# Designing a minibinder against an anti-sigma factor antagonist

The surface this binder covers has a helical face rich in nonpolar side chains, flanked by loops that mix aspartates with methionine and phenylalanine. It belongs to an anti-sigma factor antagonist from Nocardiaceae.

Target sequence: MPDSSSGPRFEIEVEAFGSTSVVTVIGDIDMTTTESFRSAIESALTASPTALVVDFTEVGFLGTSAMTVLVSAHDRVGEETSILVVANKPATRRPFELAGLTDVLSVHSTRTSAVESAQGSGPGTD

Starting design, an 87-residue minibinder: SPRLEEFMREILKNYLEVAKDDLEHYKEKGYYPPEEAEAAIRRIEEALRRGAPIEELYELIREAPEEVKRGLVLLLFYYILRRRRAQ

Backbone model:
């Protein structure tokens, strides 16, 4: 049996709030965890939500593979589902800025702001 | 055109920064990416740094492992679409 000592955890939770799906990720998204992340995104989209909020608040590293998953999802759902991202740290926000994705994916500093935007109440200042 | 070439070089520079962050992350975790991917990233970066012609950059991208090509192509595609809805 492998050593059971704990390393960094990777966890994903998928929740629904009305027509909004929320995917919450804890840990690092890299080549070792990308397929778990991809599966969670696909699962969240199965319900055909009007919005998908992906919350990276507890993510320590957000690799290029995670961005590829999100870009592919965005391309597939088009205008049917808005994809919003919560990225409140340099480690999670800067990759989107460098890749020029802040105009393609709706990037927010807080979960509240993302969810409010997803409900169509207009852009929140928060 | 020279302006398009400068734009593509800028996008490539930004992508390579994110790709190098990936590489450093894997090294810190003790996961070494395939030697082919690391070598490809290094070759593109060196060519970009010395101002290689766009044709050389294109060939280096074409020769890169699929993982590198796919990520770069998707991000570049979104950059182009974003910039150009009227051009």
């Amino acid at each position: 049996m492998p050593d059971s000592s704990s390393g960094p955890r990777f966890e994903i939770e998928v929740e629904a709030f009305g027509s909004t799906s929320v995917v919450t990720v804890i840990g690092d998204i890299d080549m070792t965890t990308t397929e778990s992340f991809r599966s969670a995104i696909e699962s969240a989209l199965t319900a055909s939500p009007t919005a998908l909020v992906v919350d990276f608040t507890e993510v320590g590293f957000l690799g290029t593979s995670a961005m590829t998953v999100l870009v592919s999802a965005h391309d597939r759902v088009g205008e049917e589902t808005s994809i919003l991202v919560v990225a409140n740290k340099p480690a999670t926000r800067r990759p989107f800025e460098l890749a020029g994705l802040t105009d393609v994916l709706s990037v927010h500093s807080t979960r509240t702001s993302a969810v409010e935007s997803a409900q169509g109440s207009g852009p929140g200042t928060d | 055109s020279p302006r398009l070439e400068e734009f593509m070089r800028e996008i490539l520079k930004n992508y390579l920064e994110v790709a190098k962050d990936d590489l450093e992350h894997y090294k810190e975790k003790g996961y070494y990416p395939p030697e082919e991917a690391e070598a490809a990233i290094r070759r593109i970066e060196e060519a970009l740094r010395r101002g290689a012609p766009i044709e050389e950059l294109y060939e280096l991208i074409r020769e890169a492992p699929e993982e590198v090509k796919r990520g770069l192509v998707l991000l570049l595609f979104y950059y182009i679409l974003r910039r150009r809805r009227a051009q």

The binder docks mainly through helices 1 and 4. Helix 1 runs from the target's Arg94 and Leu98, past Thr64, to the loop carrying Asp28, Asp30 and Met31. Helix 4 lies against the target's Thr68 and Val71 and reaches the stretch from Ala99 to Val104.

All structures and outcomes here are computed by prediction, not measured. Each round applies one or more swaps to the incumbent, the best design so far.

1. Q: What does G71A, in helix 4, do? A: It is expected to enhance affinity, and it is carried forward. Binder Gly71 only grazes target Thr68, and alanine has no lasting contact, but the binder repositions. Its Tyr15 gains a hydrogen bond to the backbone of target Ala99 and its Leu74 reaches target Met67, while its Tyr78 leaves target Val71. The benefit may come from this new seating, or from alanine's greater preference for helices.

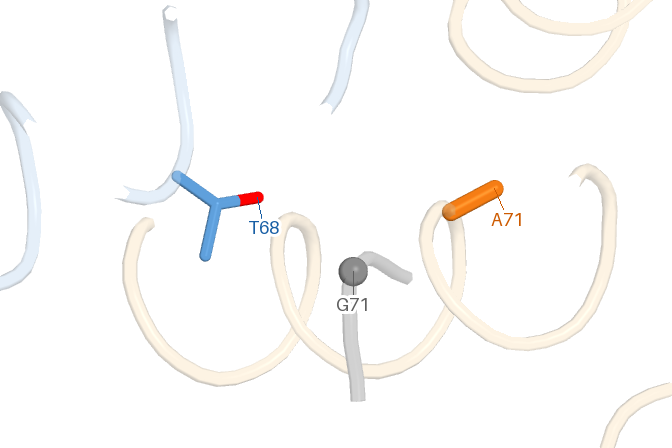
G71A beside target Thr68, with the old side chain in gray, the new one in orange and target residues in blue. In every panel, a dashed line is a polar contact in that particular model; the description keeps to bonds found in a majority of the models.

2. Q: How does F77L, also in helix 4, compare? A: It scores about level with the incumbent and is not kept. Binder Phe77 rests against target Val71 and Ser72, whereas leucine reaches only Val71. A smaller nonpolar side chain seems to be enough here.

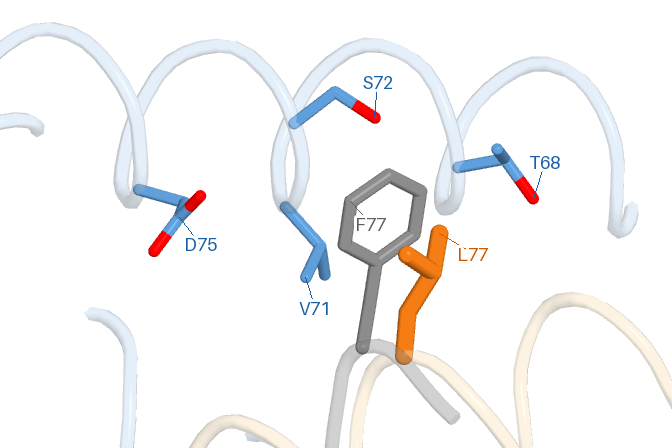
F77L with target Thr68, Val71, Ser72 and Asp75.

3. Q: What happens when the loop swaps Y31R and E66H join L74M and L81V in helix 4? A: The set underperforms in silico. Binder position 31 loses its contact with target Thr32, and position 74 moves from target Met67 to Thr68. Valine gives up the faint contacts of binder Leu81, while position 66 engages nothing consistently in either form. No single swap can be blamed.

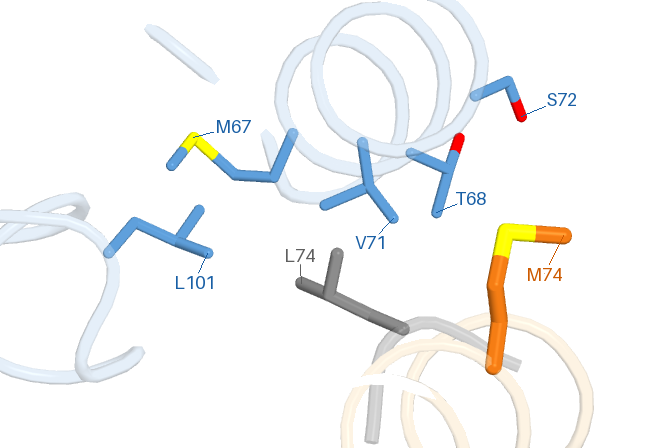
L74M with target Met67, Thr68, Val71, Ser72 and Leu101.

4. Q: What if L74G removes that helix 4 side chain altogether? A: The swap is expected to reduce affinity. The leucine's contact with target Met67 disappears, the binder shifts, and its Phe77 comes away from target Val71 and Ser72. Glycine probably costs both nonpolar packing and helix stability, and a renewed contact between binder Tyr78 and target Val71 does not compensate.

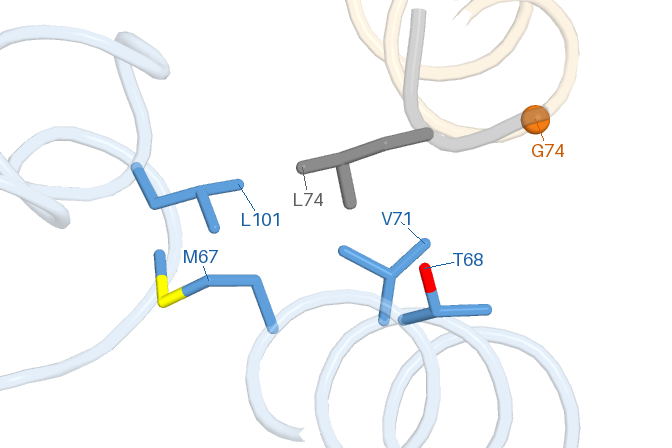
L74G with target Met67, Thr68, Val71 and Leu101.

5. Q: And an aromatic ring at the same position, L74F? A: This design scores below the incumbent. Phenylalanine keeps target Met67 and adds Thr68, Val71 and Leu101, although binder Phe77 loses target Ser72. The contacts do not readily explain the drop. The rigid ring may fit less comfortably than leucine, even while touching more of the target.

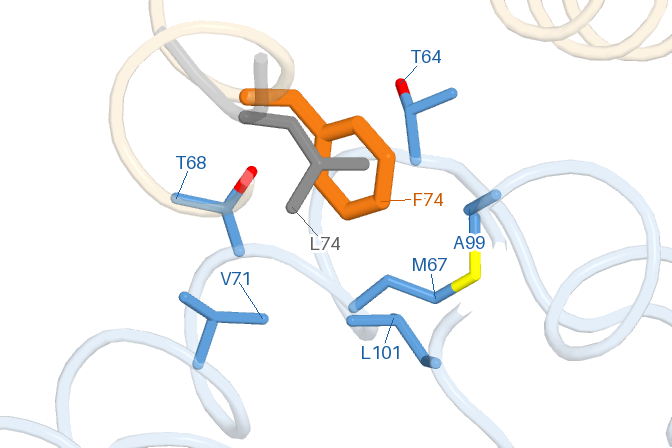
L74F among target residues including Met67, Thr68, Val71 and Leu101.

6. Q: How does the design respond to V18K in helix 1? A: It underperforms in silico. Binder Val18 sits against target Thr64 and Leu98. Lysine trades Leu98 for Gly63 and Pro95 and hydrogen bonds to the backbone of target Leu62. The binder moves, losing the bond from its Tyr15 to target Ala99 and helix 4 contacts with target Met67 and Val71. A charge is plausibly hard to accommodate in this largely nonpolar spot.

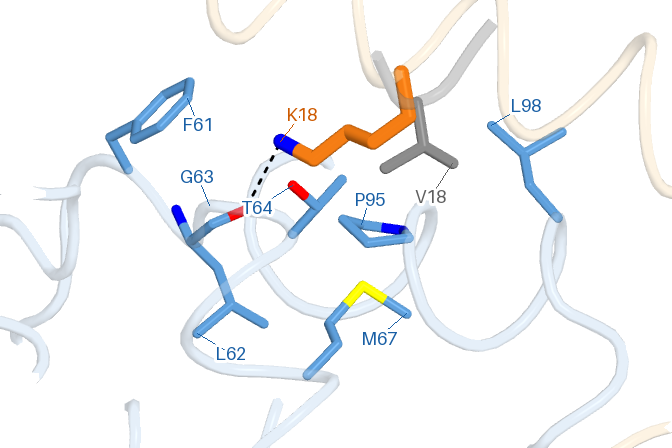
V18K with nearby target residues, including Leu62, Gly63, Thr64, Pro95 and Leu98.

7. Q: What comes of Y15W in helix 1 together with V73A, R82K and R84M in helix 4? A: The combination is expected to reduce affinity. Tryptophan spreads onto target Thr64 and Met67 but forfeits tyrosine's hydrogen bond to the Ala99 backbone. Binder Met84 cannot keep arginine's salt bridge to target Asp75. Lysine preserves the bridge to target Asp103, and alanine drops only a glancing contact. The lost polar links are plausible causes, though neither is isolated.

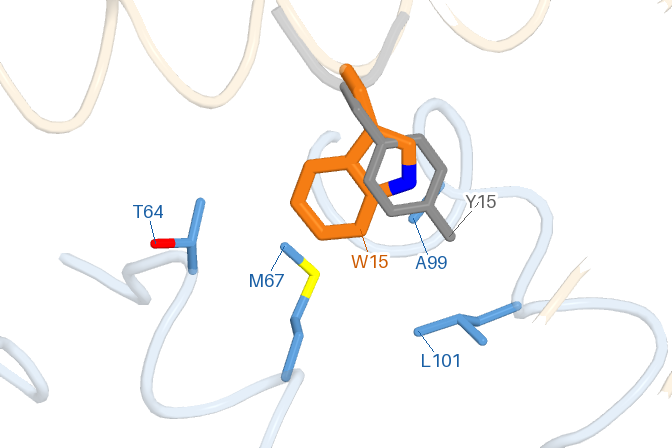
Y15W with target Thr64, Met67, Ala99 and Leu101.

8. Q: Where does R70L, in helix 4, leave the design? A: It scores below the incumbent. Binder Arg70 leans on target Thr64, while leucine finds no stable partner. Farther away, binder Tyr15 loses its hydrogen bond to target Ala99, and binder Arg84 its salt bridge to target Asp75. The arginine may help seat the wider interface.

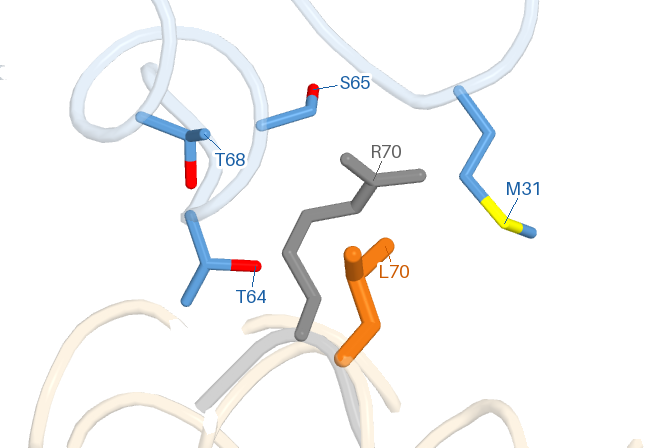
R70L with target Met31, Thr64, Ser65 and Thr68.

9. Q: Back in helix 1, what is the effect of V18L? A: It outperforms the incumbent in silico and is carried forward with G71A. Valine touches target Thr64 and Leu98, whereas leucine nestles against Pro95, Leu98 and Ala99. Taken with the lysine result, this suggests that extra reach helps here when the side chain stays nonpolar.

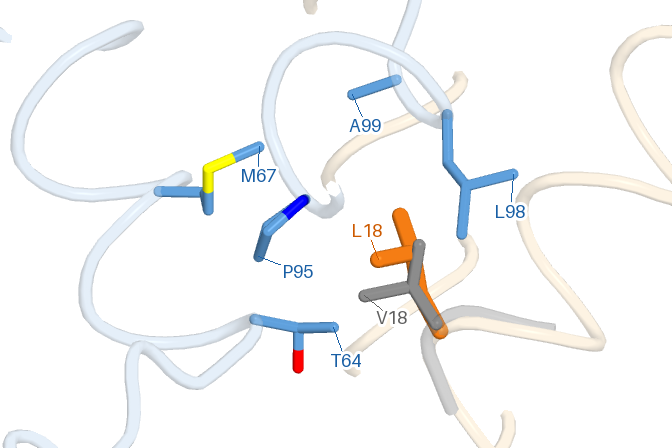
V18L with target Thr64, Met67, Pro95, Leu98 and Ala99.

10. Q: How do Y15F and H25R in helix 1 fare alongside R70Q and R82H in helix 4? A: Together they score below the incumbent. Phenylalanine stays on target Ala99 but has no hydroxyl to bond to its backbone. Binder Arg25 forms a salt bridge with target Asp28, yet gives up histidine's packing and hydrogen bond with Asp30. Both helix 4 positions only skim the target, before and after. The missing hydrogen bonds may matter, but the swaps cannot be separated.

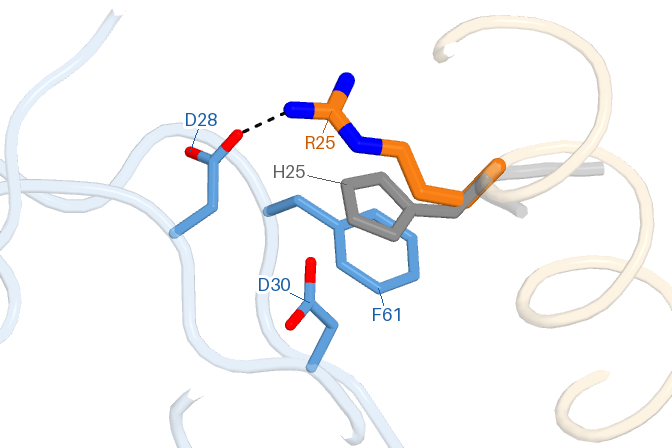
H25R with target Asp28, Asp30 and Phe61.

11. Q: What about Y15F, E17D and D21S in helix 1, plus L74K in helix 4? A: This group is expected to reduce affinity. The hydrogen bond to target Ala99 goes again, and serine loses the salt bridge from binder Asp21 to target Arg94. Binder position 17 makes only marginal contact either way. Lysine exchanges leucine's packing against target Met67, Thr68 and Val71 for a hydrogen bond to Ser72, and the binder shifts. Any of these losses could contribute.

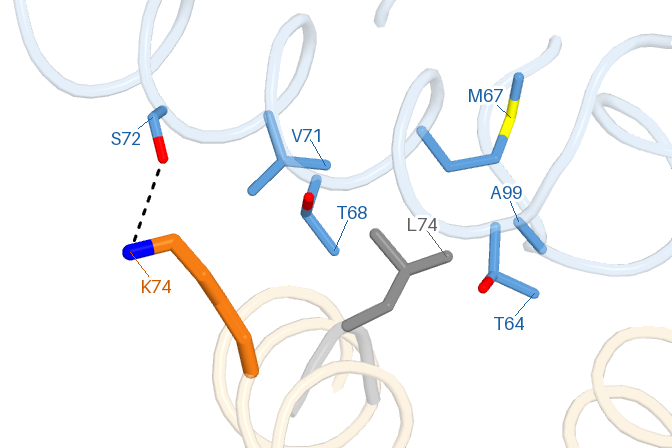
L74K among target residues including Met67, Thr68, Val71 and Ser72.

12. Q: What does E5D, early in helix 1, do? A: Predicted affinity is essentially unchanged, so the incumbent stays. Neither glutamate nor aspartate holds a contact with the target, and shortening a side chain outside the interface while keeping its charge presumably disturbs little.

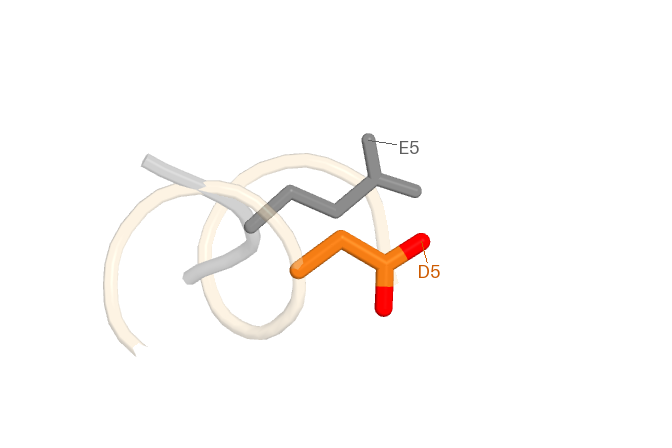
E5D, with no target residue near enough to be drawn.

13. Q: What follows from N14G in helix 1, E67I in a loop, and V73M and Y79W in helix 4? A: The design scores far above the incumbent, and all four swaps are carried forward. Glycine gives up asparagine's hydrogen bond to the backbone of target Leu98. Binder Ile67 meets target Met31, where glutamate had no regular partner, and binder positions 73 and 79 have no persistent contact before or after. The binder resettles, bringing its Leu75 onto target Met67 and Thr68 and its Glu17 onto target Leu98, while its Tyr15 loses the bond to target Ala99. New nonpolar packing may drive the gain, but the credit belongs to the set.

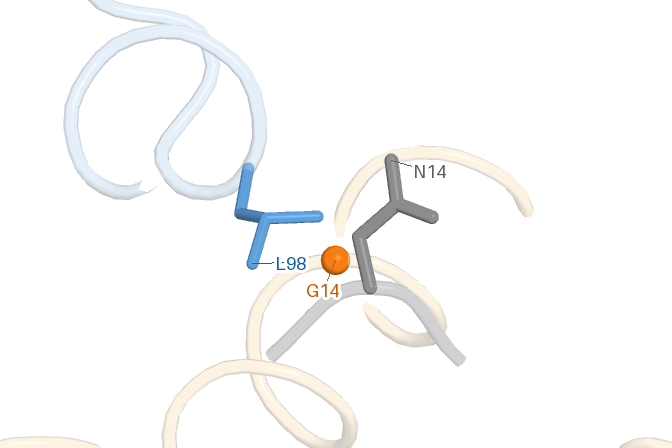
N14G beside target Leu98.

14. Q: How does H25N in helix 1 turn out? A: It performs about the same in silico and is not adopted. Binder His25 touches target Asp28, Asp30 and Phe61 and hydrogen bonds to Asp30; asparagine retains only Phe61. Binder Lys29 and Tyr31 pick up target Asp30 through a salt bridge and a hydrogen bond, respectively, which may offset the loss.

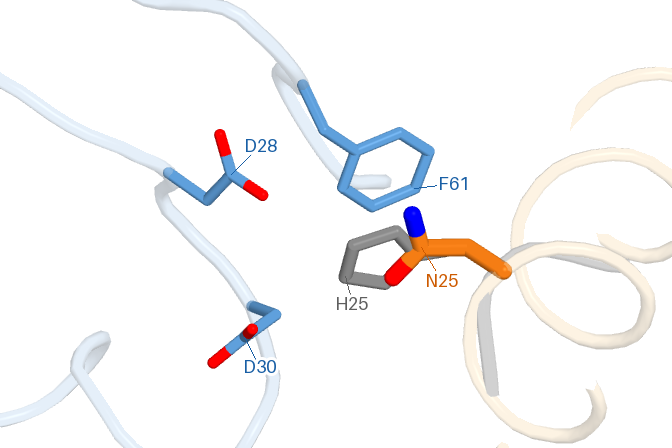
H25N with target Asp28, Asp30 and Phe61.

15. Q: What does E17D in helix 1 do on its own? A: It is expected to reduce affinity sharply. Binder Glu17 forms a salt bridge with target Arg94 and lies against Leu98. Aspartate keeps Leu98 but loses the bridge, probably because it is one carbon shorter. Binder Leu18 also parts from target Ala99, and binder Tyr78 from target Ser72, and gains elsewhere do not make up the difference. Reach appears to matter here even when charge is conserved.

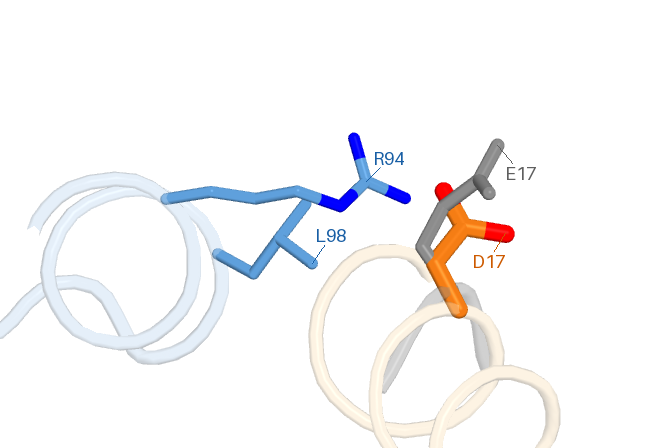
E17D with target Arg94 and Leu98.

16. Q: What results from D22Q in helix 1 with L74Q, L75F and Y78Q in helix 4? A: The variant underperforms in silico. Binder Gln22 bonds to the backbone of target Leu62 and Thr64 but loses aspartate's bond to the Thr64 side chain. Binder Gln74 adds a hydrogen bond to target Ser72, and binder Phe75 extends to target Thr64, Ala99 and Leu101. Binder Gln78 bonds to target Asp75 but abandons tyrosine's contacts with Val71 and Ser72, while binder His25 leaves target Asp28 and Asp30. The losses seem to outweigh the gains, though no swap is tested alone.

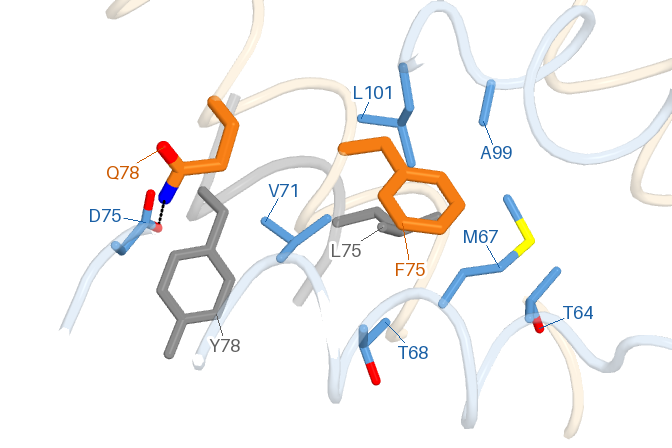
L75F and Y78Q with target residues including Met67, Thr68, Val71 and Asp75.

The best design is the one from round 13, which carries N14G, V18L, E67I, G71A, V73M and Y79W and scores far above the start.

Final sequence: SPRLEEFMREILKGYLELAKDDLEHYKEKGYYPPEEAEAAIRRIEEALRRGAPIEELYELIREAPEIVKRALMLLLFYWILRRRRAQ

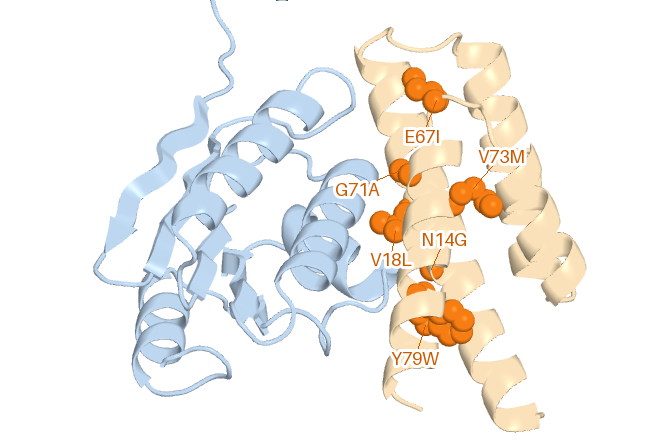
The whole final complex, with the target in pale blue, the binder in pale orange and side chains that differ from the start as orange spheres.

So what does this target want? Along binder helix 1, the predictions favor glutamate at 17, long enough to reach target Arg94, and leucine at 18 against target Pro95, Leu98 and Ala99. Single swaps support both. In the confidently modelled final interface, binder Asp21 also pairs with target Arg94, binder Tyr15 covers target Ala99, and binder Asp22 hydrogen bonds to target Thr64. The target loop from Asp28 to Thr32 is met by the binder's His25, Tyr26, Lys29, Tyr31 and Ile67, with asparagine tolerated at 25.

On binder helix 4, the predictions favor alanine over glycine at 71, arginine over leucine at 70, and leucine at 74. Binder Leu75 and Tyr78 cover the target helix from Met67 to Asp75, and binder Arg85 pairs with that aspartate, though none of these is tested alone. The clearest things to avoid are a shorter acid at 17, lysine at 18, and glycine or phenylalanine at 74. Additional contacts do not by themselves raise predicted affinity, so judge each swap also by what it displaces elsewhere.